A tryptophan on a loop of the target, a MobA/MobL family protein from Eubacteriales, offered a broad aromatic face at a site otherwise rich in glutamine, lysine and arginine. The partner was a 64-residue minibinder. All structures and outcomes described here were computed, and none came from an experiment.

Target sequence: MPCPHNEITIVQRSQRQSAVAAAAYQSGEKLFCEYDQQVKHYPEKRGIVHNEILLPANAPPEYADRNTLWNAAEAVGKQWNSQLARRWVLTIPREIPPDQYAVLVREFCEQQFVSKDMIVDFAIHDPYPPGHNPHVHVMLTMRAIDEHGKWLPKSRKVYDLDENGERIKLPSGRWKSHKEDTVDWNDQKYCEIWRHEWEVIQNRYLEANDRPERVDLRSYARQ

Starting binder: MEYTASEAAWFFSRAAENLEDDDGEILDDDGRAREVAREALAFARRHPRLFSPELVRFYERILR

Predicted complex (target, then binder):
């Protein structure tokens, strides 16, 4: 399941995509998808050098198991158009020493995602050393987990109120309402923020290793 | 614009999740749903392979 480099994409039910399949693809592991009752395995993937799941404090510990995690994320998406996971394929400059790749990615993911109660599943692929940059595949959950370990909805219906605090009845006979997101990290601004923060951390690691190379992750549309 | 066409497309898919309640009814919000639908369909005409047919039909339903 290929994903464009440096572009954030979404695993979408309406596109016949599966979070379990995406996780199997990036990890190289054999996973079972309960939704379609099929095994997902992509054994021809080469150069997978690291797999790691990062859990926020509230997450049930069983979500450290990749098959359990992504089957849960897939099952909770009940709408025909559910977005099941966020995906990002990144590059690490090969000038950063390989023994720092996992530490760099973990630091980034903890700072940007786990701190906001996302669960992260990341894999580092380095199939063509030493001549090519390694790639990082990141999968993110799209729902927060409450203090009891339960998935929150992505948004909640809220009734609009008038000046007197009363619901507003529309000519149709229905009450005026809208949905409010339960977290802010589904906002489109985060595509720019996360791309920038990835640039910042890579340049910090390059500087720390006395390398002159620098990364510039301007928007794909501007290049 | 600091995001790609594919990134823009998933924002419209996410918006659709918020415009519909669990029963499939469009949330009436003084024309905001229609405004989003017009933008989404204009985008879909420029990028026809980035929307599923179901998403196009959803936004078309809002504008009926």
């Amino acid at each position: 399941m290929p994903c464009p480099h440096n572009e954030i994409t979404i695993v979408q039910r309406s596109q016949r995509q599966s979070a379990v399949a995406a996780a199997a693809y990036q990890s190289g592991e054999k996973l079972f998808c309960e939704y379609d009752q099929q095994v997902k395995h992509y054994p021809e993937k080469r150069g997978i050098v690291h797999n790691e799941i990062l859990l926020p404090a509230n997450a049930p510990p069983e979500y450290a198991d990749r098959n359990t995690l992504w089957n849960a994320a897939e099952a909770v998406g009940k709408q025909w158009n559910s977005q099941l996971a966020r995906r990002w394929v990144l590059t690490i400059p090969r000038e950063i020493p390989p023994d720092q790749y996992a530490v760099l990615v973990r630091e980034f993911c903890e700072q940007q995602f786990v701190s906001k109660d996302m669960i992260v599943d990341f894999a580092i692929h380095d199939p063509y050393p030493p001549g090519h940059n390694p790639h990082v595949h990141v999968m993110l959950t799209m729902r927060a987990i409450d203090e009891h370990g339960k998935w929150l909805p992505k948004s909640r219906k809220v009734y609009d109120l008038d000046e007197n605090g009363e619901r507003i009845k529309l000519p149709s006979g229905r009450w005026k309402s809208h949905k409010e997101d339960t977290v802010d990290w589904n906002d489109q601004k985060y595509c720019e923020i996360w791309r920038h923060e990835w640039e910042v951390i890579q340049n910090r690691y390059l500087e720390a290793n006395d390398r002159p190379e620098r990364v510039d992750l301007r928007s794909y549309a501007r290049q | 614009m600091e995001y790609t066409a594919s990134e823009a497309a998933w924002f419209f898919s996410r918006a659709a999740e918020n415009l519909e309640d669990d029963d499939g009814e469009i949330l009436d919000d003084d024309g905001r749903a229609r405004e989003v639908a017009r933008e989404a369909l204009a985008f879909a005409r420029r990028h026809p392979r980035l929307f599923s047919p179901e998403l196009v039909r959803f936004y078309e339903r809002i504008l009926r």

Each mutant was built on, and compared with, the template, meaning the leading design at that moment. Replacements always refer to the binder.

The first mutant was Trp10Leu/Phe11Tyr/Asp29Tyr. In the binder's first helix, Trp10 had rested against target Ile10 and Cys191, and Phe11 against target Gln188 and Cys191; loop residue Asp29 had only grazed the target. The combination was predicted to diminish binding greatly. No reliable pose emerged, and the blame could not be divided.

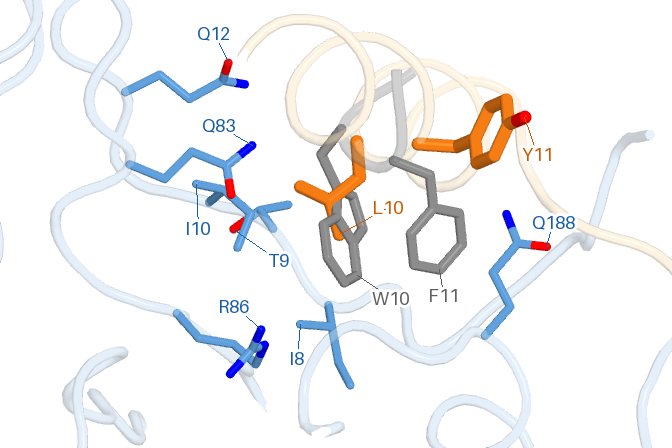
Trp10Leu and Phe11Tyr near target Ile10, Gln83 and Gln188, with old side chains gray, new ones orange and target residues blue. Each close-up shows one of several predicted models, with close polar atoms joined by dashes; only those that persist from model to model count as bonds in the text.

Ile26Leu altered a loop residue whose backbone hydrogen-bonded to target Arg174. It was far inferior by the score. The complex became uncertain, which the contacts did not explain, since leucine offers the same backbone.

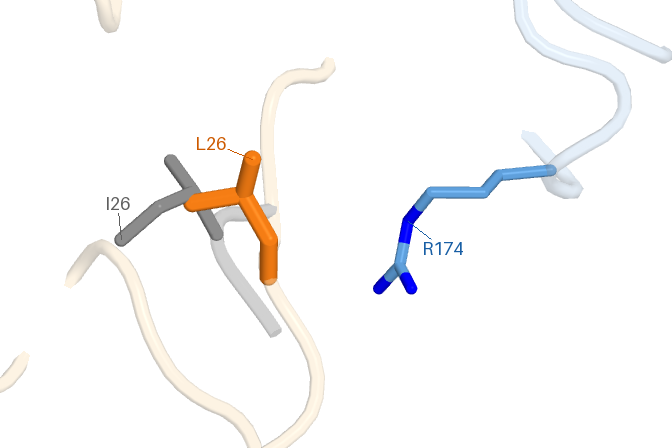
Ile26Leu beside target Arg174.

Trp10Thr revisited the ring lying against target Ile10 and Cys191. This replacement was predicted to be very harmful. No dependable pose remained; small, β-branched threonine probably could not cover the same surface, and it also suits helices poorly.

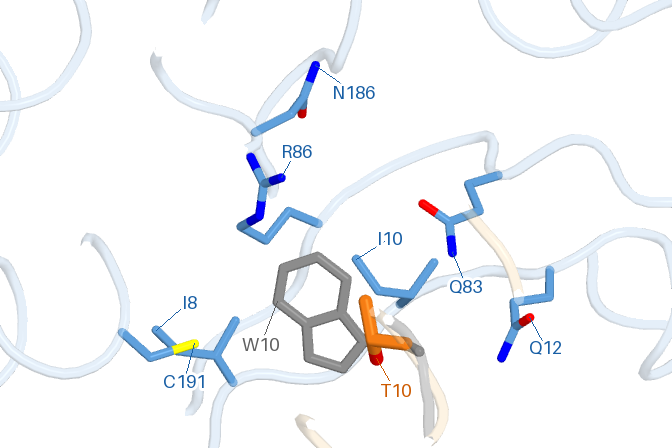
Trp10Thr laid onto the earlier design's pose, near target Ile10, Gln83 and Cys191.

Glu17Ala removed a first-helix carboxylate that formed a salt bridge with target Lys154 and a hydrogen bond to the backbone of target Gln83. Predicted binding diminished sharply. The binder could not be placed with confidence, plausibly because a methyl group can supply neither interaction.

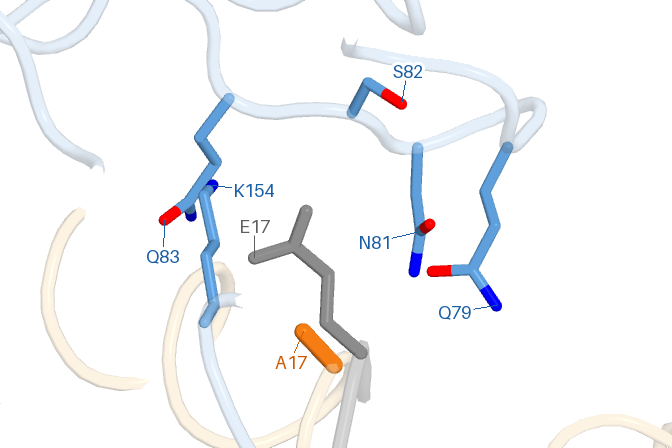
Glu17Ala with target Ser82, Gln83 and Lys154.

Arg14Tyr changed a first-helix residue that lay along target Gln83 and Lys154 and paired with target Asp181. It was predicted to boost binding and became the template. Tyrosine kept these neighbors, hydrogen-bonded to Asp181 and reached target Asn186, although binder Trp10 lost touch with target Cys191. The ring probably filled the space better while removing a positive charge from beside Lys154.

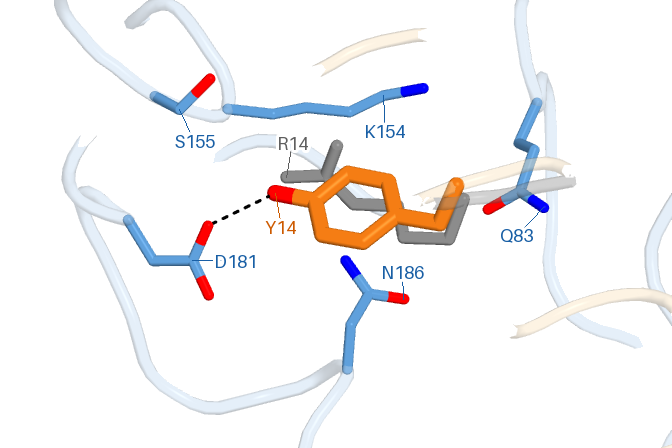
Arg14Tyr among target Gln83, Lys154, Asp181 and Asn186.

Phe11Met/Ser13Ala/Leu27Val changed the ring against target Gln188 and Cys191, a hydroxyl bonded to target Gln12, and a loop leucine against target Lys157, His178 and Lys179. By the score, this mutant was greatly inferior. It had no trustworthy pose. Reduced nonpolar contact was a possible cause, but no replacement was tested separately.

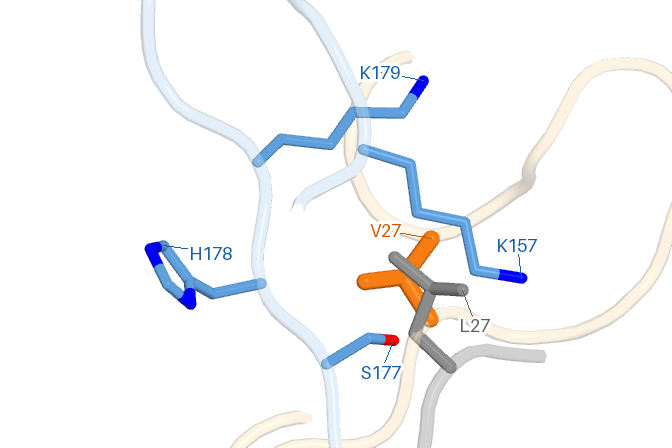
Leu27Val near target Lys157, His178 and Lys179.

Asn18Lys replaced a first-helix amide that hydrogen-bonded to target Ser155 and Asp181 and leaned on target Lys179. The change was predicted to be harmless, without clear benefit, and was not kept. Lysine still touched Lys179 and formed a salt bridge with Asp181, perhaps compensating for the lost hydrogen bonds.

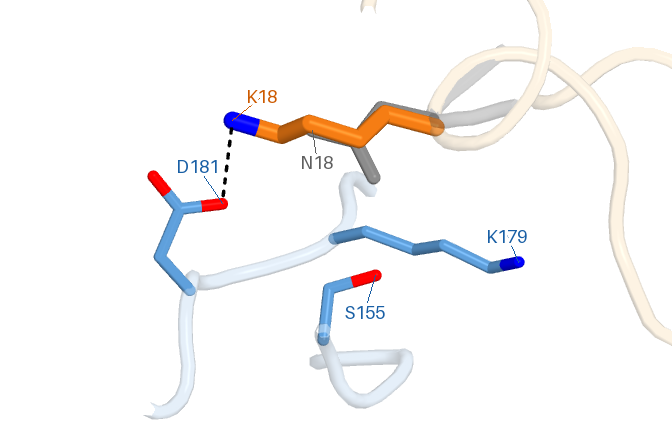
Asn18Lys with target Ser155, Lys179 and Asp181.

Glu20Gln neutralized a loop residue that hydrogen-bonded to target Trp80 and, through its backbone, to target Lys179. It was predicted to diminish binding severely. The binder shifted: glutamine bonded to target Asn81 instead, and binder Tyr3 left target Gln188 and Cys191. The penalty may have reflected this wider rearrangement more than the amide itself.

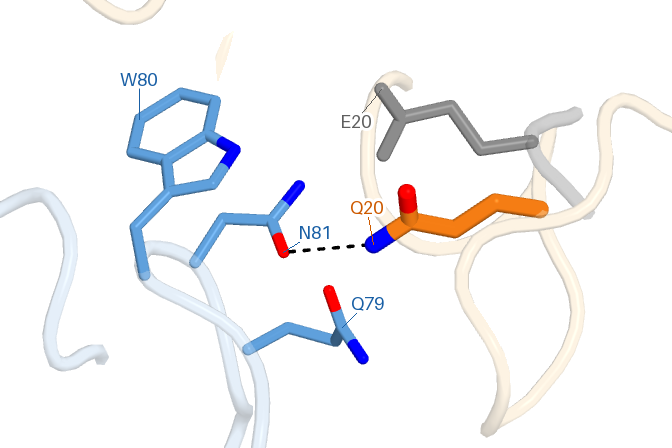
Glu20Gln beside target Gln79, Trp80 and Asn81.

Ser13Leu put a hydrocarbon in place of the first-helix hydroxyl bonded to target Gln12. The prediction was that this would be very harmful. No convincing pose was found, suggesting that this template could not accommodate the extra bulk or spare the hydrogen bond.

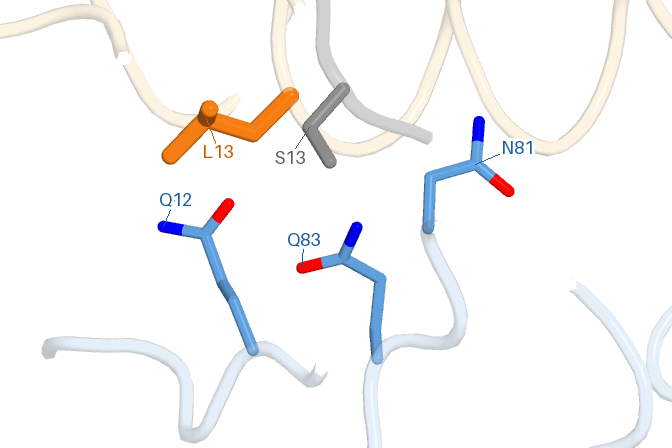
Ser13Leu near target Gln12, Asn81 and Gln83.

Thr4Ala trimmed a residue just before the first helix that had hydrogen-bonded to target Glu7 and touched target Tyr220. The mutant was inferior by the score. Alanine made no lasting contact, and neighboring Tyr3 lost target Gln188 and Cys191, so threonine had probably helped to position the binder's N-terminus.

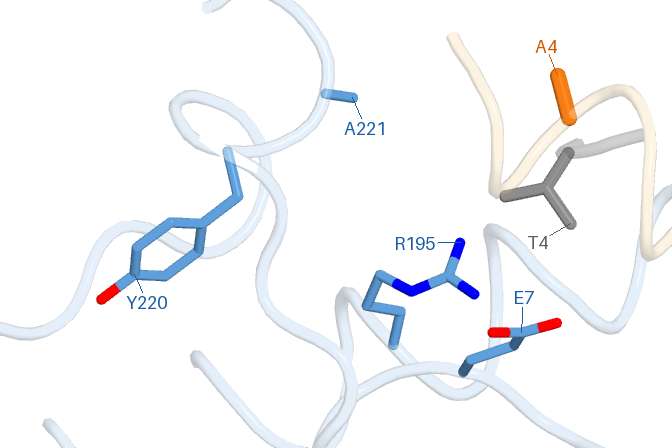
Thr4Ala near target Glu7, Arg195 and Tyr220.

Glu2Asp shortened an N-terminal side chain that touched target Glu192 and formed a salt bridge with target Arg222. Predicted binding was essentially unchanged, and the template stood. Aspartate lost the bridge and sat close to the like charge of Glu192, suggesting that this peripheral ion pair contributed little.

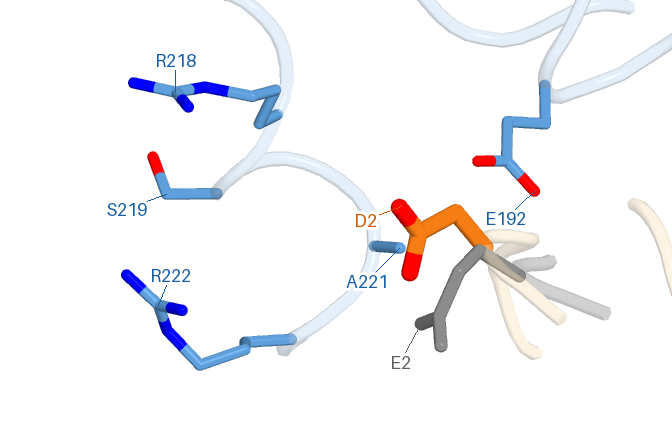
Glu2Asp with target Glu192 and Arg222.

Glu25Lys reversed the charge of a loop residue that only brushed target Arg174. It was about level by the score and was not adopted. Lysine stayed equally marginal, presumably too loosely engaged for its charge to matter.

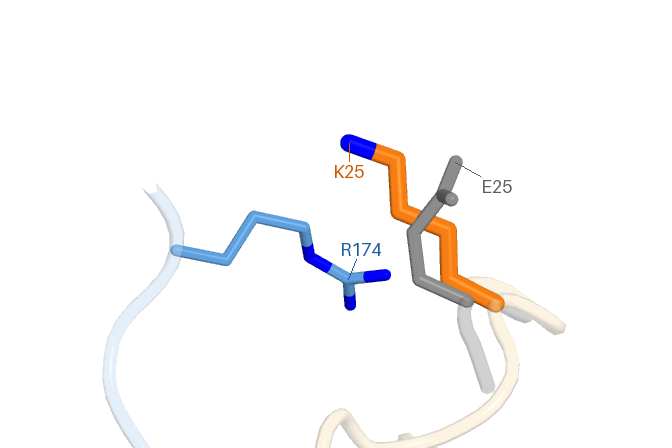
Glu25Lys near target Arg174.

Glu20Gln/Leu27Ile/Leu55Glu involved the loop glutamate bonded to target Trp80 and Lys179, the leucine against target Lys157, His178 and Lys179, and a third-helix leucine that touched Trp80. Together they were predicted to be helpful, and all entered the template. Gln20 retained the old hydrogen bonds and added target Asn81, while Ile27 kept leucine's neighbors. Glu55 stayed against Trp80 and gained hydrogen bonds to target Ser14 and Gln15. These might have steadied the pose that Glu20Gln alone had disturbed, but no single replacement could be credited.

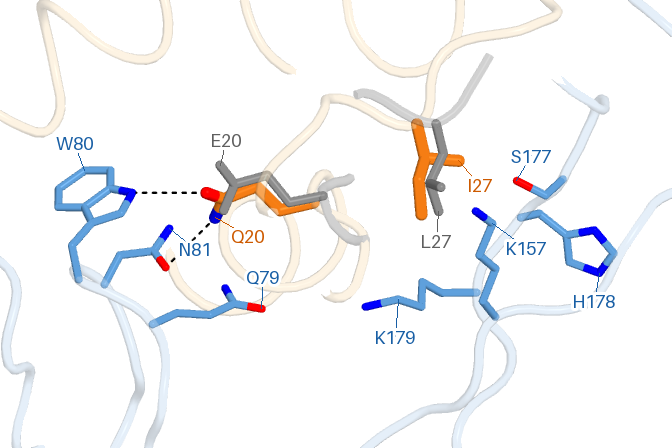
Leu27Ile and Glu20Gln with target Trp80, Asn81, Lys157, His178 and Lys179.

Phe51Trp enlarged a loop ring that scarcely reached target Gln15. It was predicted to diminish binding. Tryptophan made no more contact than phenylalanine had, so the interface offered no explanation.

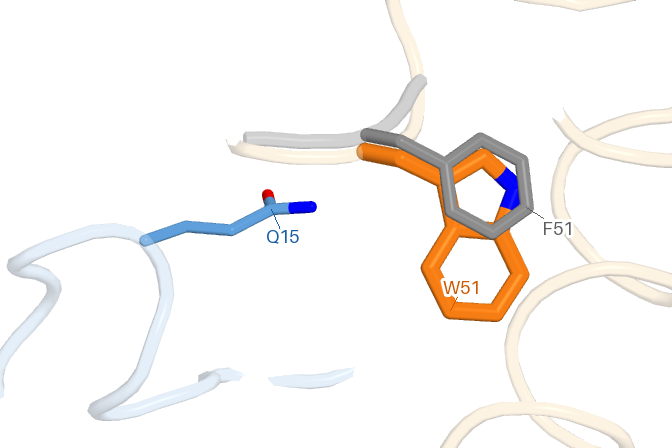
Phe51Trp near target Gln15.

Ser13Leu was then made on the current template, where the serine hydrogen-bonded to target Gln12 and Gln83. This mutant was superior by the score and was kept. Leucine lay against Gln12, while binder Tyr3 gained a hydrogen bond to target Gln188. Since the same replacement had fared badly before, the intervening changes at positions 20, 27 and 55 had presumably let the binder trade polar bonds for nonpolar contact.

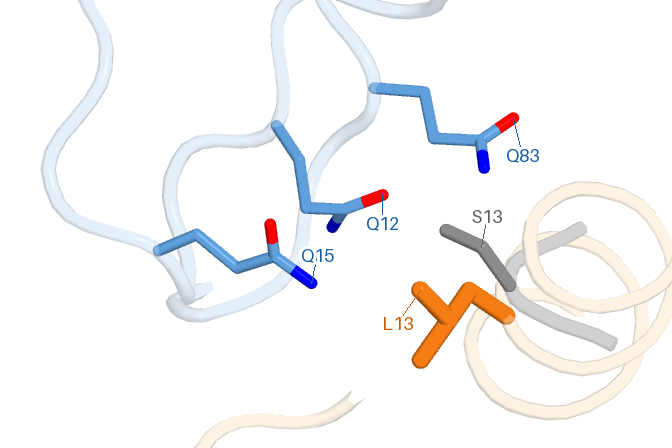
Ser13Leu with target Gln12, Gln15 and Gln83.

The best design therefore carried Ser13Leu/Arg14Tyr/Glu20Gln/Leu27Ile/Leu55Glu. It was far superior to the starting binder by the score, and its interface was predicted with confidence.

Final binder: MEYTASEAAWFFLYAAENLQDDDGEIIDDDGRAREVAREALAFARRHPRLFSPEEVRFYERILR

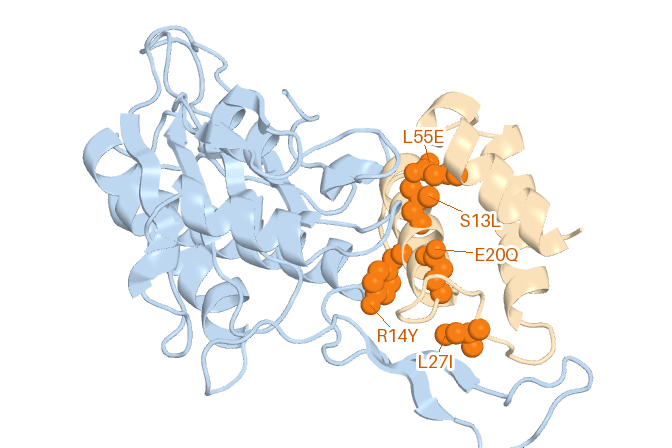
The final complex, with the target pale blue, the binder pale orange and side chains that differ from the start as orange spheres.

For this target, the predictions favored a first helix with a large aromatic at position 10 against target Ile10, tyrosine at 14 between target Lys154 and Asp181, and a carboxylate at 17 facing Lys154. They also favored a hydrogen-bonding threonine at 4 beside target Glu7. Binder Glu7, paired with target Arg195, and Phe11, against target Cys191, persisted but were never probed individually.

Beyond that helix, the preferred design had isoleucine at 27 against target His178 and Lys179, and surrounded target Trp80 with Gln20, Glu54, Glu55 and Phe58. Positions 2, 18 and 25 tolerated the substitutions tried. The predictions argued against shrinking residues 4, 10 or 17, placing leucine at 26, or enlarging residue 51. They favored leucine at 13 and glutamine at 20 only in the company of the other retained replacements.